Scientist: The site centres on a strand isoleucine with several antibody side chains gathered around it. What are the two partners?

Colleague: The target is lactoylglutathione lyase from Campylobacterales, and the binder is an antibody Fv. Every structure and effect on binding here comes from a model, with no assay behind it.

Scientist: The target sequence is: MKFHHIGIATKSLKTSLDFVNKNFEVINISEEIFDENQDATLQMIETKDLNIELVTGNVVDKLIKAKTTYYHICYEVEDINEAIDNFKGAIVISEPKPAVLFDNREVAFLMTPLGLVELLNAN

The starting Fv is: VH: QVQLVQSGAEVKKPGSSVKVSCKASGDILRKRYFSWVRQAPGQGLEWMGGIIPVLDMPNYAPKFQDTVTITADKSTNTVYMEMRSLRSEDTAVYYCASHGRRSDNGYASFPWGQGTLVTVSS VL: QSALTQPASVSGSPGQSITISCTGTSSNVRSHSSRSWYQQHPGKAPKLMIFDATKRPSGVSNRFSGSKSGNTASLTISGLQVEDEADYYCSSLAMIDFDEVFGGGTKLTVL

Predicted complex (target, then binder):
């Protein structure tokens, strides 16, 4: 597994992006994109040290109400089905589905003792 | 095929408690979410709550949060639902169900228990 | 009442196709939560027919198909048979917290 990004819940993509632009070394910023499978509007920010996925929409409403921004961590895996089977102490919350932000590479979500973990298939 | 086998029917008085068991025939508690759903006579299905046994992480519908406790015992492959302060309107069939298991071809199997009738009457 | 709206009843004749709708609201049910369909015969536990809006579990006839458009999921039964007479429930399962809600159910009568 290779660390890929953190998912950050926000009320406003613009406000959060402005904060990242002012305080981090930004390499690349994606367009805002709606992902129907996640029911969320997403924006990826590549920084020198850390990739940040900003997430807004219904999927994170409970987090926002609780004033919590940390939504998930994401790892890239060679085979998502094999990774799910080998992941100990976790359960699948969302089965592998295409993610528009990653050119329809499949993603899955697992609930773990570390919170929500996203797996991103290498292909 | 994994099966869920529930404890037998119970007759209870108002104000008492009931604890229903749900035993899995295979080692599925490590990888699955389990839910409890009830059905009053002539009524539809009503979600009560569930548990992620590997995480000991229960979740409850707001209606049941004060009267229901959901637990799991991984050593016996059994999930439990305990309901306290029973009222006559709690007379229902109580089902356990498993969710989220992948099959050999990536599709899940979602077994339901046979149901447990709990009758609450004076 | 239920946050998922189904018709109370539908009917059809053997060999016909019927469709049962299940509509949520964006404020009550997340539109991209996992949508499932259950069949329940009298006195029996519910049986999962469709999960994740369109997928059939192993052992479920291909006469059963699911679709989803916006907040509305649909179950279609083709080649209707007498044994299909049952109650049908849709459900929605939220990804983050496993909150689940069921529709009020639809009684299918096969004439």
């Amino acid at each position: 597994m290779k660390f890929h990004h953190i998912g950050i819940a926000t009320k406003s993509l613009k406000t959060s992006l402005d904060f990242v632009n002012k305080n981090f070394e930004v390499i690349n910023i994606s367009e805002e994109i709606f992902d129907e499978n996640q029911d969320a509007t997403l924006q990826m920010i590549e920084t020198k040290d850390l990739n940040i996925e900003l997430v807004t929409g219904n999927v994170v409403d409970k987090l926002i109400k609780a004033k919590t921004t940390y939504y998930h961590i994401c790892y890239e895996v060679e085979d998502i089905n094999e990774a799910i089977d080998n992941f100990k102490g976790a359960i699948v919350i969302s089965e592998p589905k295409p993610a528009v932000l990653f050119d329809n590479r499949e993603v899955a979500f697992l609930m773990t003792p570390l919170g929500l973990v996203e797996l991103l298939n290498a292909n | 095929q994994v099966q869920l086998v529930q404890s037998g029917a119970e007759v209870k008085k108002p104000g008492s408690s009931v604890k229903v068991s749900c035993k899995a025939s295979g080692d599925i508690l490590r990888k699955r979410y389990f839910s409890w759903v009830r059905q009053a006579p002539g009524q539809g299905l009503e979600w009560m709550g569930g548990i992620i046994p590997v995480l000991d992480m229960p979740n409850y519908a707001p209606k049941f949060q004060d009267t229901v406790t959901i637990t799991a015992d991984k050593s016996t492959n059994t999930v439990y639902m305990e309901m306290r302060s029973l009222r006559s309107e709690d007379t229902a069939v109580y089902y356990c169900a498993s969710h989220g298991r992948r099959s050999d071809n990536g599709y899940a199997s979602f077994p339901w228990g046979q149901g447990t009738l709990v009758t609450v009457s004076s | 009442q239920s946050a998922l709206t189904q018709p109370a009843s539908v009917s059809g004749s053997p060999g016909q196709s019927i469709t049962i709708s299940c509509t949520g609201t964006s404020s009550n049910v997340r539109s991209h939560s996992s949508r499932s369909w259950y069949q329940q015969h009298p006195g029996k536990a519910p049986k999962l027919m469709i999960f994740d809006a369109t997928k059939r579990p192993s052992g479920v006839s291909n006469r059963f198909s699911g679709s989803k458009s916006g907040n509305t999921a649909s179950l279609t039964i083709s080649g209707l048979q007498v044994e299909d007479e049952a109650d049908y429930y849709c459900s929605s399962l939220a990804m983050i917290d496993f909150d689940e809600v069921f529709g009020g159910g639809t009684k299918l009568t096969v004439l």

Where do they meet?

Colleague: I number each chain sequentially, marking heavy-chain residues HC and light-chain residues LC; unmarked residues are the target's. HC CDR2 covers that isoleucine, I91, and M111. LC CDR3 lies against V59, Y71, I93 and F109. Salt bridges reach K62, E95 and K97.

Scientist: Is the predicted effect of HC R30G/LC D52L on affinity positive, negative or null?

Colleague: Strongly negative. The model no longer places the antibody reliably. HC R30 has no lasting contact, whereas LC D52 pairs with K97, so losing that salt bridge is the likelier cause.

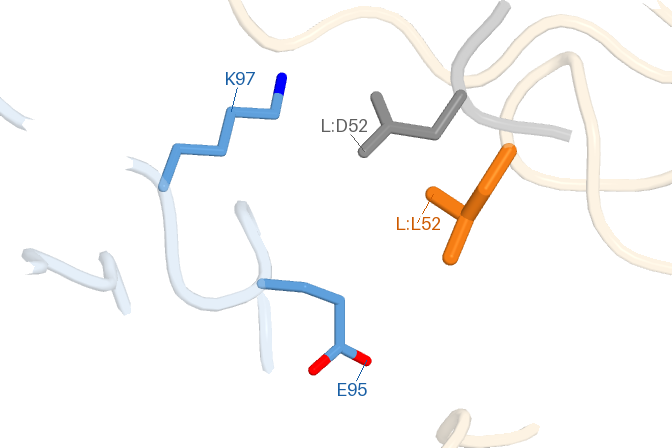
LC D52L near target E95 and K97, with the old side chain gray, the new orange and target residues blue. Dashes in these pictures mark polar contacts in a single prediction; a bond that most other predictions lack is treated as absent in the text.

Scientist: Does HC R30D/Y33D make the modelled association less stable?

Colleague: No, stability is about the same. In CDR1, HC D30 grazes A90, and HC D33 rests against I91, which the tyrosine only brushed. HC CDR3 adds polar contacts to D85 and E95, without a net benefit. The starting design remains the current lead.

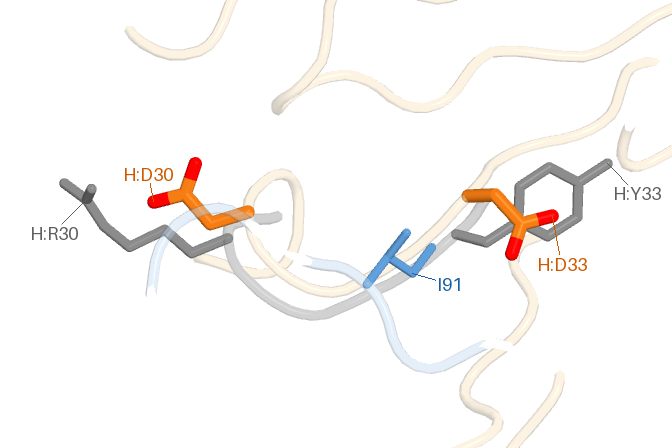
HC R30D/Y33D with target I91.

Scientist: Is predicted binding gained or reduced with HC L55R/LC D97Y?

Colleague: Reduced. The arginine keeps the leucine's contacts with M111, T112 and P113, but brings charge to a largely nonpolar patch. The tyrosine still touches K62 but cannot form the aspartate's salt bridge. Either could be responsible.

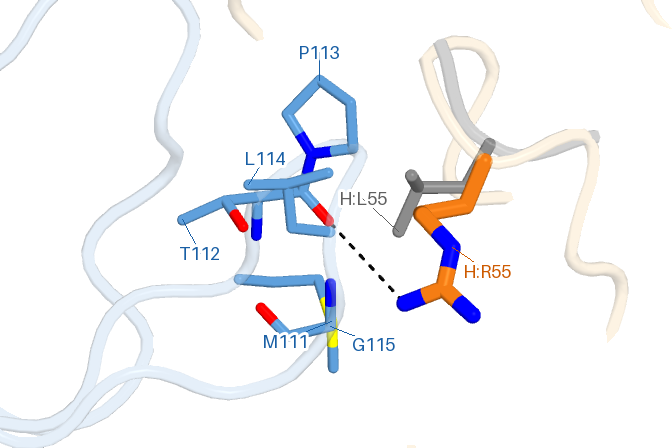
HC L55R near target M111, T112 and P113, with the old binder overlaid on the new pose.

Scientist: Does LC H32S/M95F help or hurt in the model?

Colleague: It helps, and this mutant becomes the current lead. In CDR1, the serine trades the histidine's contacts with E36, N37 and D39 for Q38. In CDR3, the phenylalanine keeps F109 and exchanges I93 for V59 and S94. A flat ring may fill that space better, though the mutations share the credit.

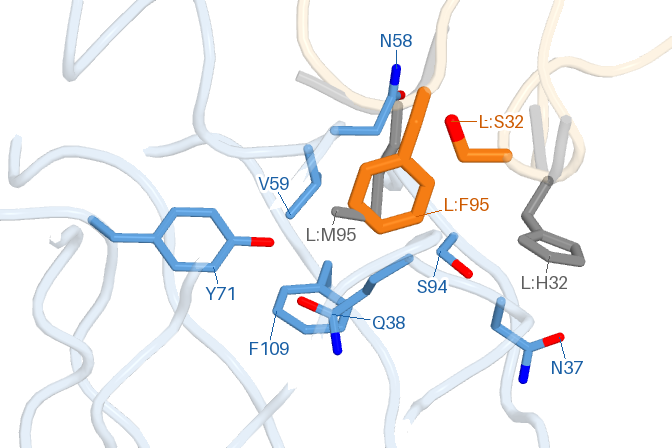
LC H32S/M95F among target Q38, V59, S94 and F109.

Scientist: What is the expected effect of HC R102S/LC F98A on affinity?

Colleague: Negative. HC R102 hydrogen-bonds to N81, touches I84 and pairs with D85 and E95, while LC F98 leans on I93. Neither replacement holds a contact, probably because both are too short.

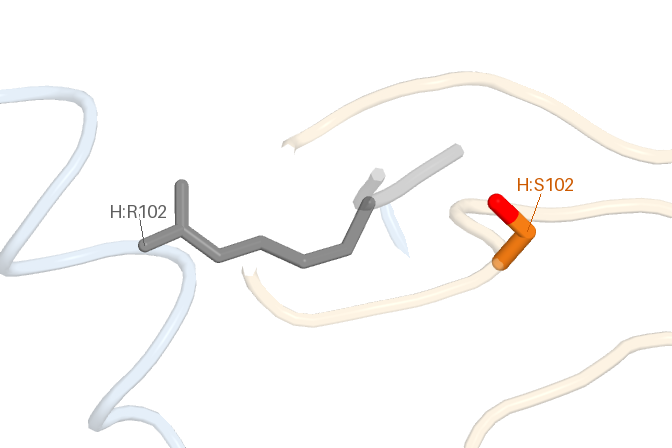
HC R102S, with the old binder overlaid on the new pose and no target residue close enough to draw.

Scientist: Does HC R102Y/D104R make the predicted association less stable?

Colleague: No, it becomes more stable, giving a new current lead. The tyrosine gives up the salt bridges but keeps N81 and I84 and adds V92 and P96. HC R104 reaches N81, where the aspartate had no stable partner. HC S103 and LC K55 now engage E95. Broader packing plausibly matters more than charge at HC 102, though the pair changes together.

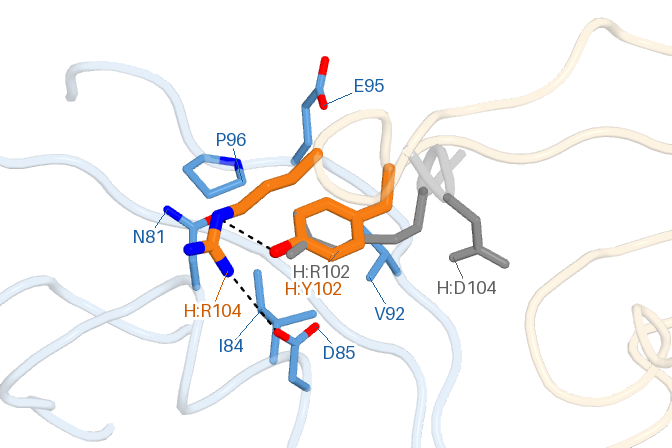
HC R102Y/D104R beside target N81, I84, V92 and P96.

Scientist: Is modelled binding gained or reduced with HC R32S/LC I96L?

Colleague: Reduced. HC 32 only skims I91 either way. The leucine keeps Y71 but swaps V59 for L116, so branching may matter. HC R101 also loses its packing and backbone hydrogen bond with I93.

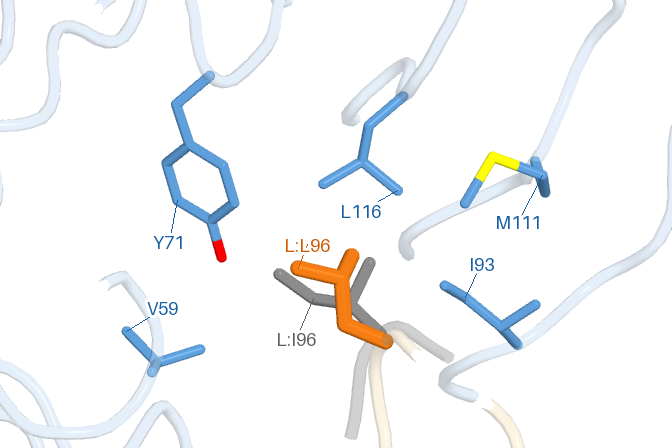
LC I96L near target V59, Y71 and L116.

Scientist: Does HC N105F/LC D99R help or hurt predicted binding?

Colleague: It hurts badly. HC 105 loses only a glancing contact with D85. At LC 99, a salt bridge with K62 becomes two neighbouring positive charges, making repulsion the likely culprit.

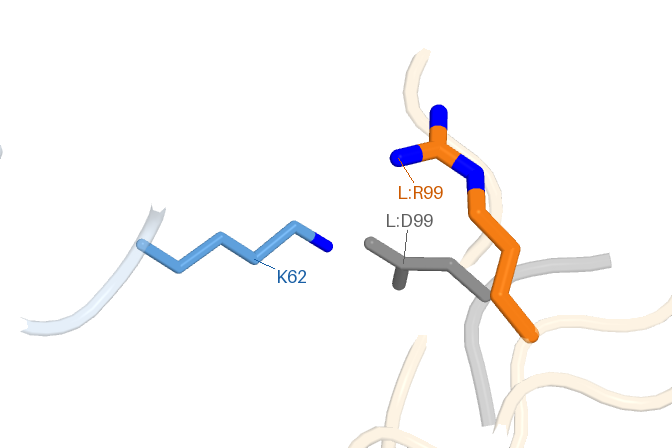
LC D99R beside target K62.

Scientist: Is the computed effect of HC R32P/V54L positive, negative or null?

Colleague: Strongly negative. Both new residues press on I91, and the leucine retains G89. But the antibody shifts, pulling HC M57 off M111 and HC R101 off I93. Extra bulk or a proline-constrained loop may disturb the fit.

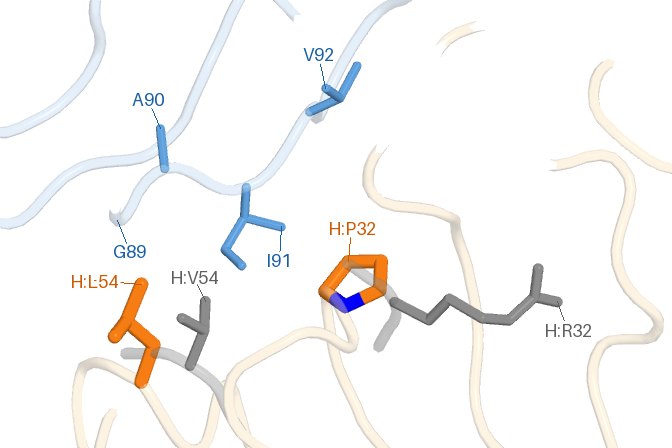
HC R32P/V54L near target G89 and I91.

Scientist: Does HC R32Y/LC S32A destabilize the modelled complex?

Colleague: Yes, it becomes less stable. The tyrosine, like the arginine, hardly meets I91. The alanine keeps Q38 but lacks the hydroxyl for the serine's hydrogen bond to N58. That may contribute, as may HC R101 releasing I93.

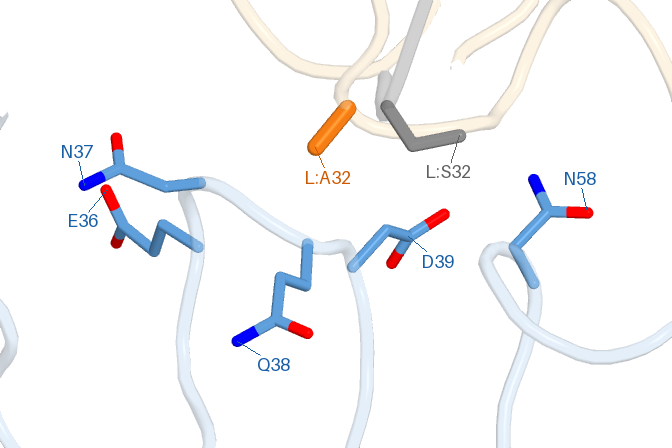
LC S32A near target Q38 and N58.

Scientist: Is binding predicted to be gained or reduced with LC S32K/F95N?

Colleague: Greatly reduced. The lysine loses Q38 and N58. The asparagine hydrogen-bonds to S94 but abandons the ring's packing against Q38, V59 and F109, and the binder moves. One polar bond seems a poor substitute for that surface.

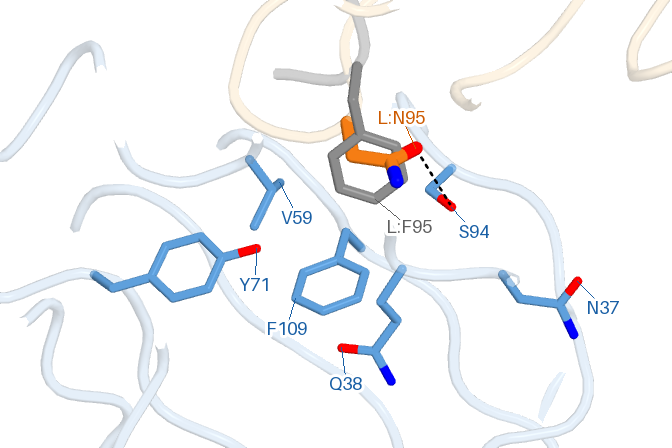
LC F95N among target Q38, V59, S94 and F109.

Scientist: Does HC I52Y/LC S27R help or hurt, as modelled?

Colleague: It hurts severely. The tyrosine extends from I91 to I93 and M111, while the arginine adds contacts with N58 and a salt bridge to D61. These gains don't explain the decline; crowding is only a guess.

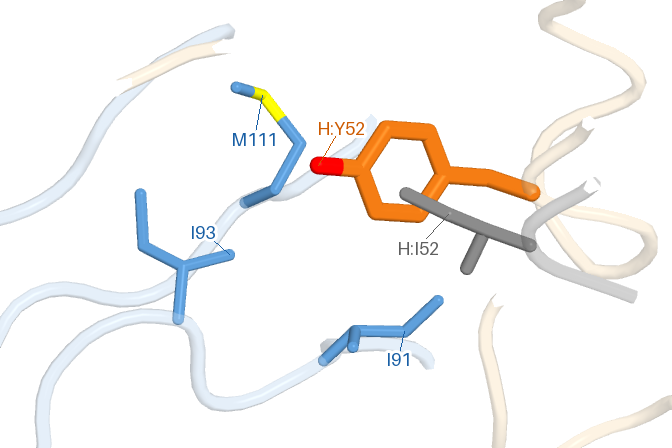
HC I52Y against target I91, I93 and M111.

Scientist: What is the predicted effect of HC I52V/R104N on affinity?

Colleague: Negative. The valine still meets I91, while HC 104 moves from N81 to D85. HC R101 leaves I93 and HC Y102 loses its N81 hydrogen bond, suggesting a less favorable CDR3 arrangement.

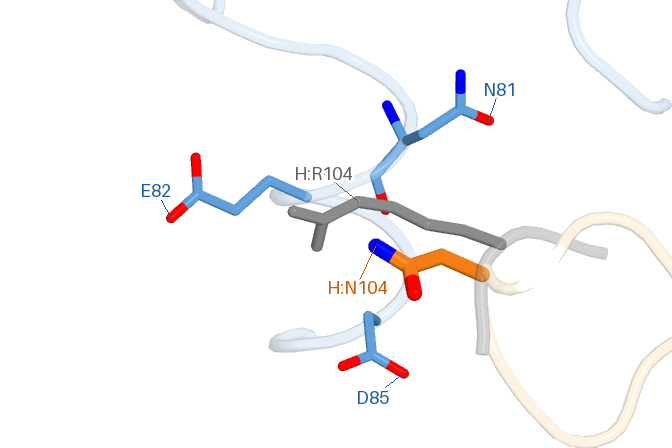
HC R104N near target N81 and D85, with the old binder overlaid on the new pose.

Scientist: Does HC L55G/LC R30N make the computed association less stable?

Colleague: Yes, much less stable. Glycine strips away the packing on M111 and T112, leaving a faint touch on P113. The asparagine hydrogen-bonds to N58 but forfeits the arginine's salt bridge with D39. The pose shifts, perhaps because both supports go together.

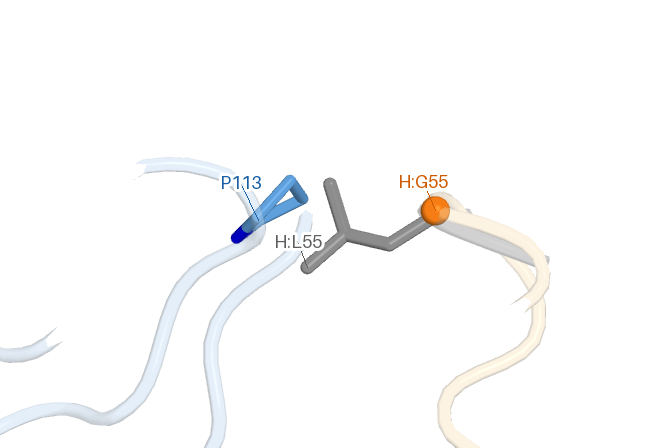
HC L55G near target P113, with the old binder overlaid on the new pose.

Scientist: Is expected binding gained or reduced with HC F110M/LC L93V?

Colleague: Gained, so this mutant becomes the current lead. Neither position holds a target contact before or after, although HC R101 adds packing on V92. The effect may be indirect, through loop shape.

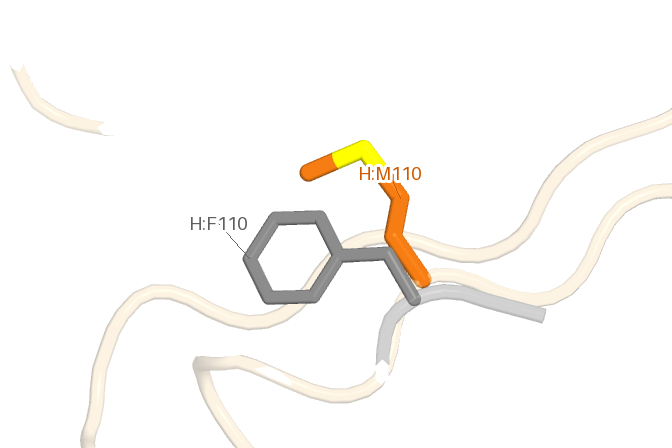
HC F110M, with no target residue close enough to draw.

Scientist: Does HC Y107F/LC K55T help or hurt predicted affinity?

Colleague: It hurts greatly. HC 107 loses its slight touch on E95, LC 55 loses its salt bridge there, and the HC S103 hydrogen bonds to E95 vanish too. That glutamate appears to need its polar partners.

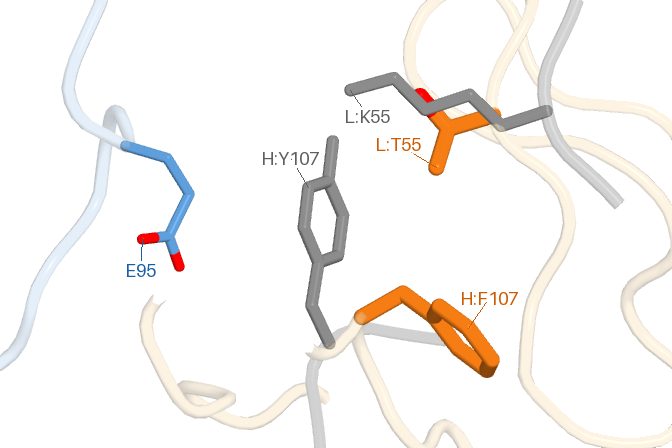
HC Y107F/LC K55T near target E95.

Scientist: Which design is best overall?

Colleague: The one carrying HC R102Y/D104R/F110M and LC H32S/L93V/M95F. Its predicted binding is far better than the start's, with a confidently modelled interface. Its sequence is: VH: QVQLVQSGAEVKKPGSSVKVSCKASGDILRKRYFSWVRQAPGQGLEWMGGIIPVLDMPNYAPKFQDTVTITADKSTNTVYMEMRSLRSEDTAVYYCASHGRYSRNGYASMPWGQGTLVTVSS VL: QSALTQPASVSGSPGQSITISCTGTSSNVRSSSSRSWYQQHPGKAPKLMIFDATKRPSGVSNRFSGSKSGNTASLTISGLQVEDEADYYCSSVAFIDFDEVFGGGTKLTVL

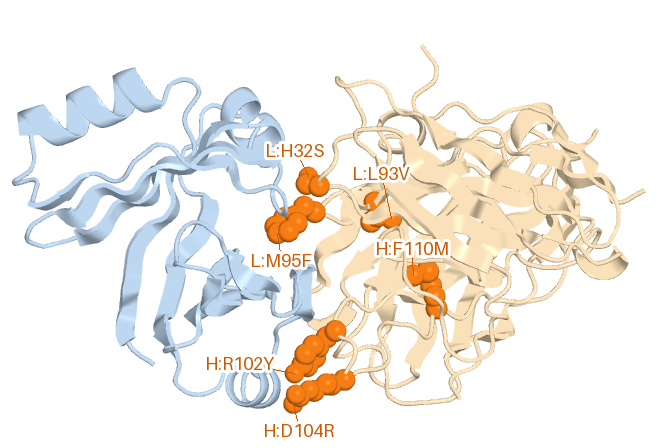
The final complex, with the target pale blue, the binder pale orange and side chains that differ from the start as orange spheres.

Scientist: So what does this target want?

Colleague: With the caution that mutations come in pairs, the predictions favor aromatic rings at LC 95, against V59 and F109, and at HC 102, against I84, V92 and P96. They favor keeping hydrophobic HC I52, HC V54 and HC L55 over G89, I91 and M111, with LC I96 and LC F98 alongside. HC R101 should hold I93, with HC R104 at N81 and a small hydroxyl at LC 32.

Around that core, they favor acids at LC 97 and LC 99 for K62 and at LC 52 for K97, plus LC K55 and HC S103 for E95. They disfavor positive charge facing K62, shrinking the packing residues, and extra bulk near I91, even when it adds contacts.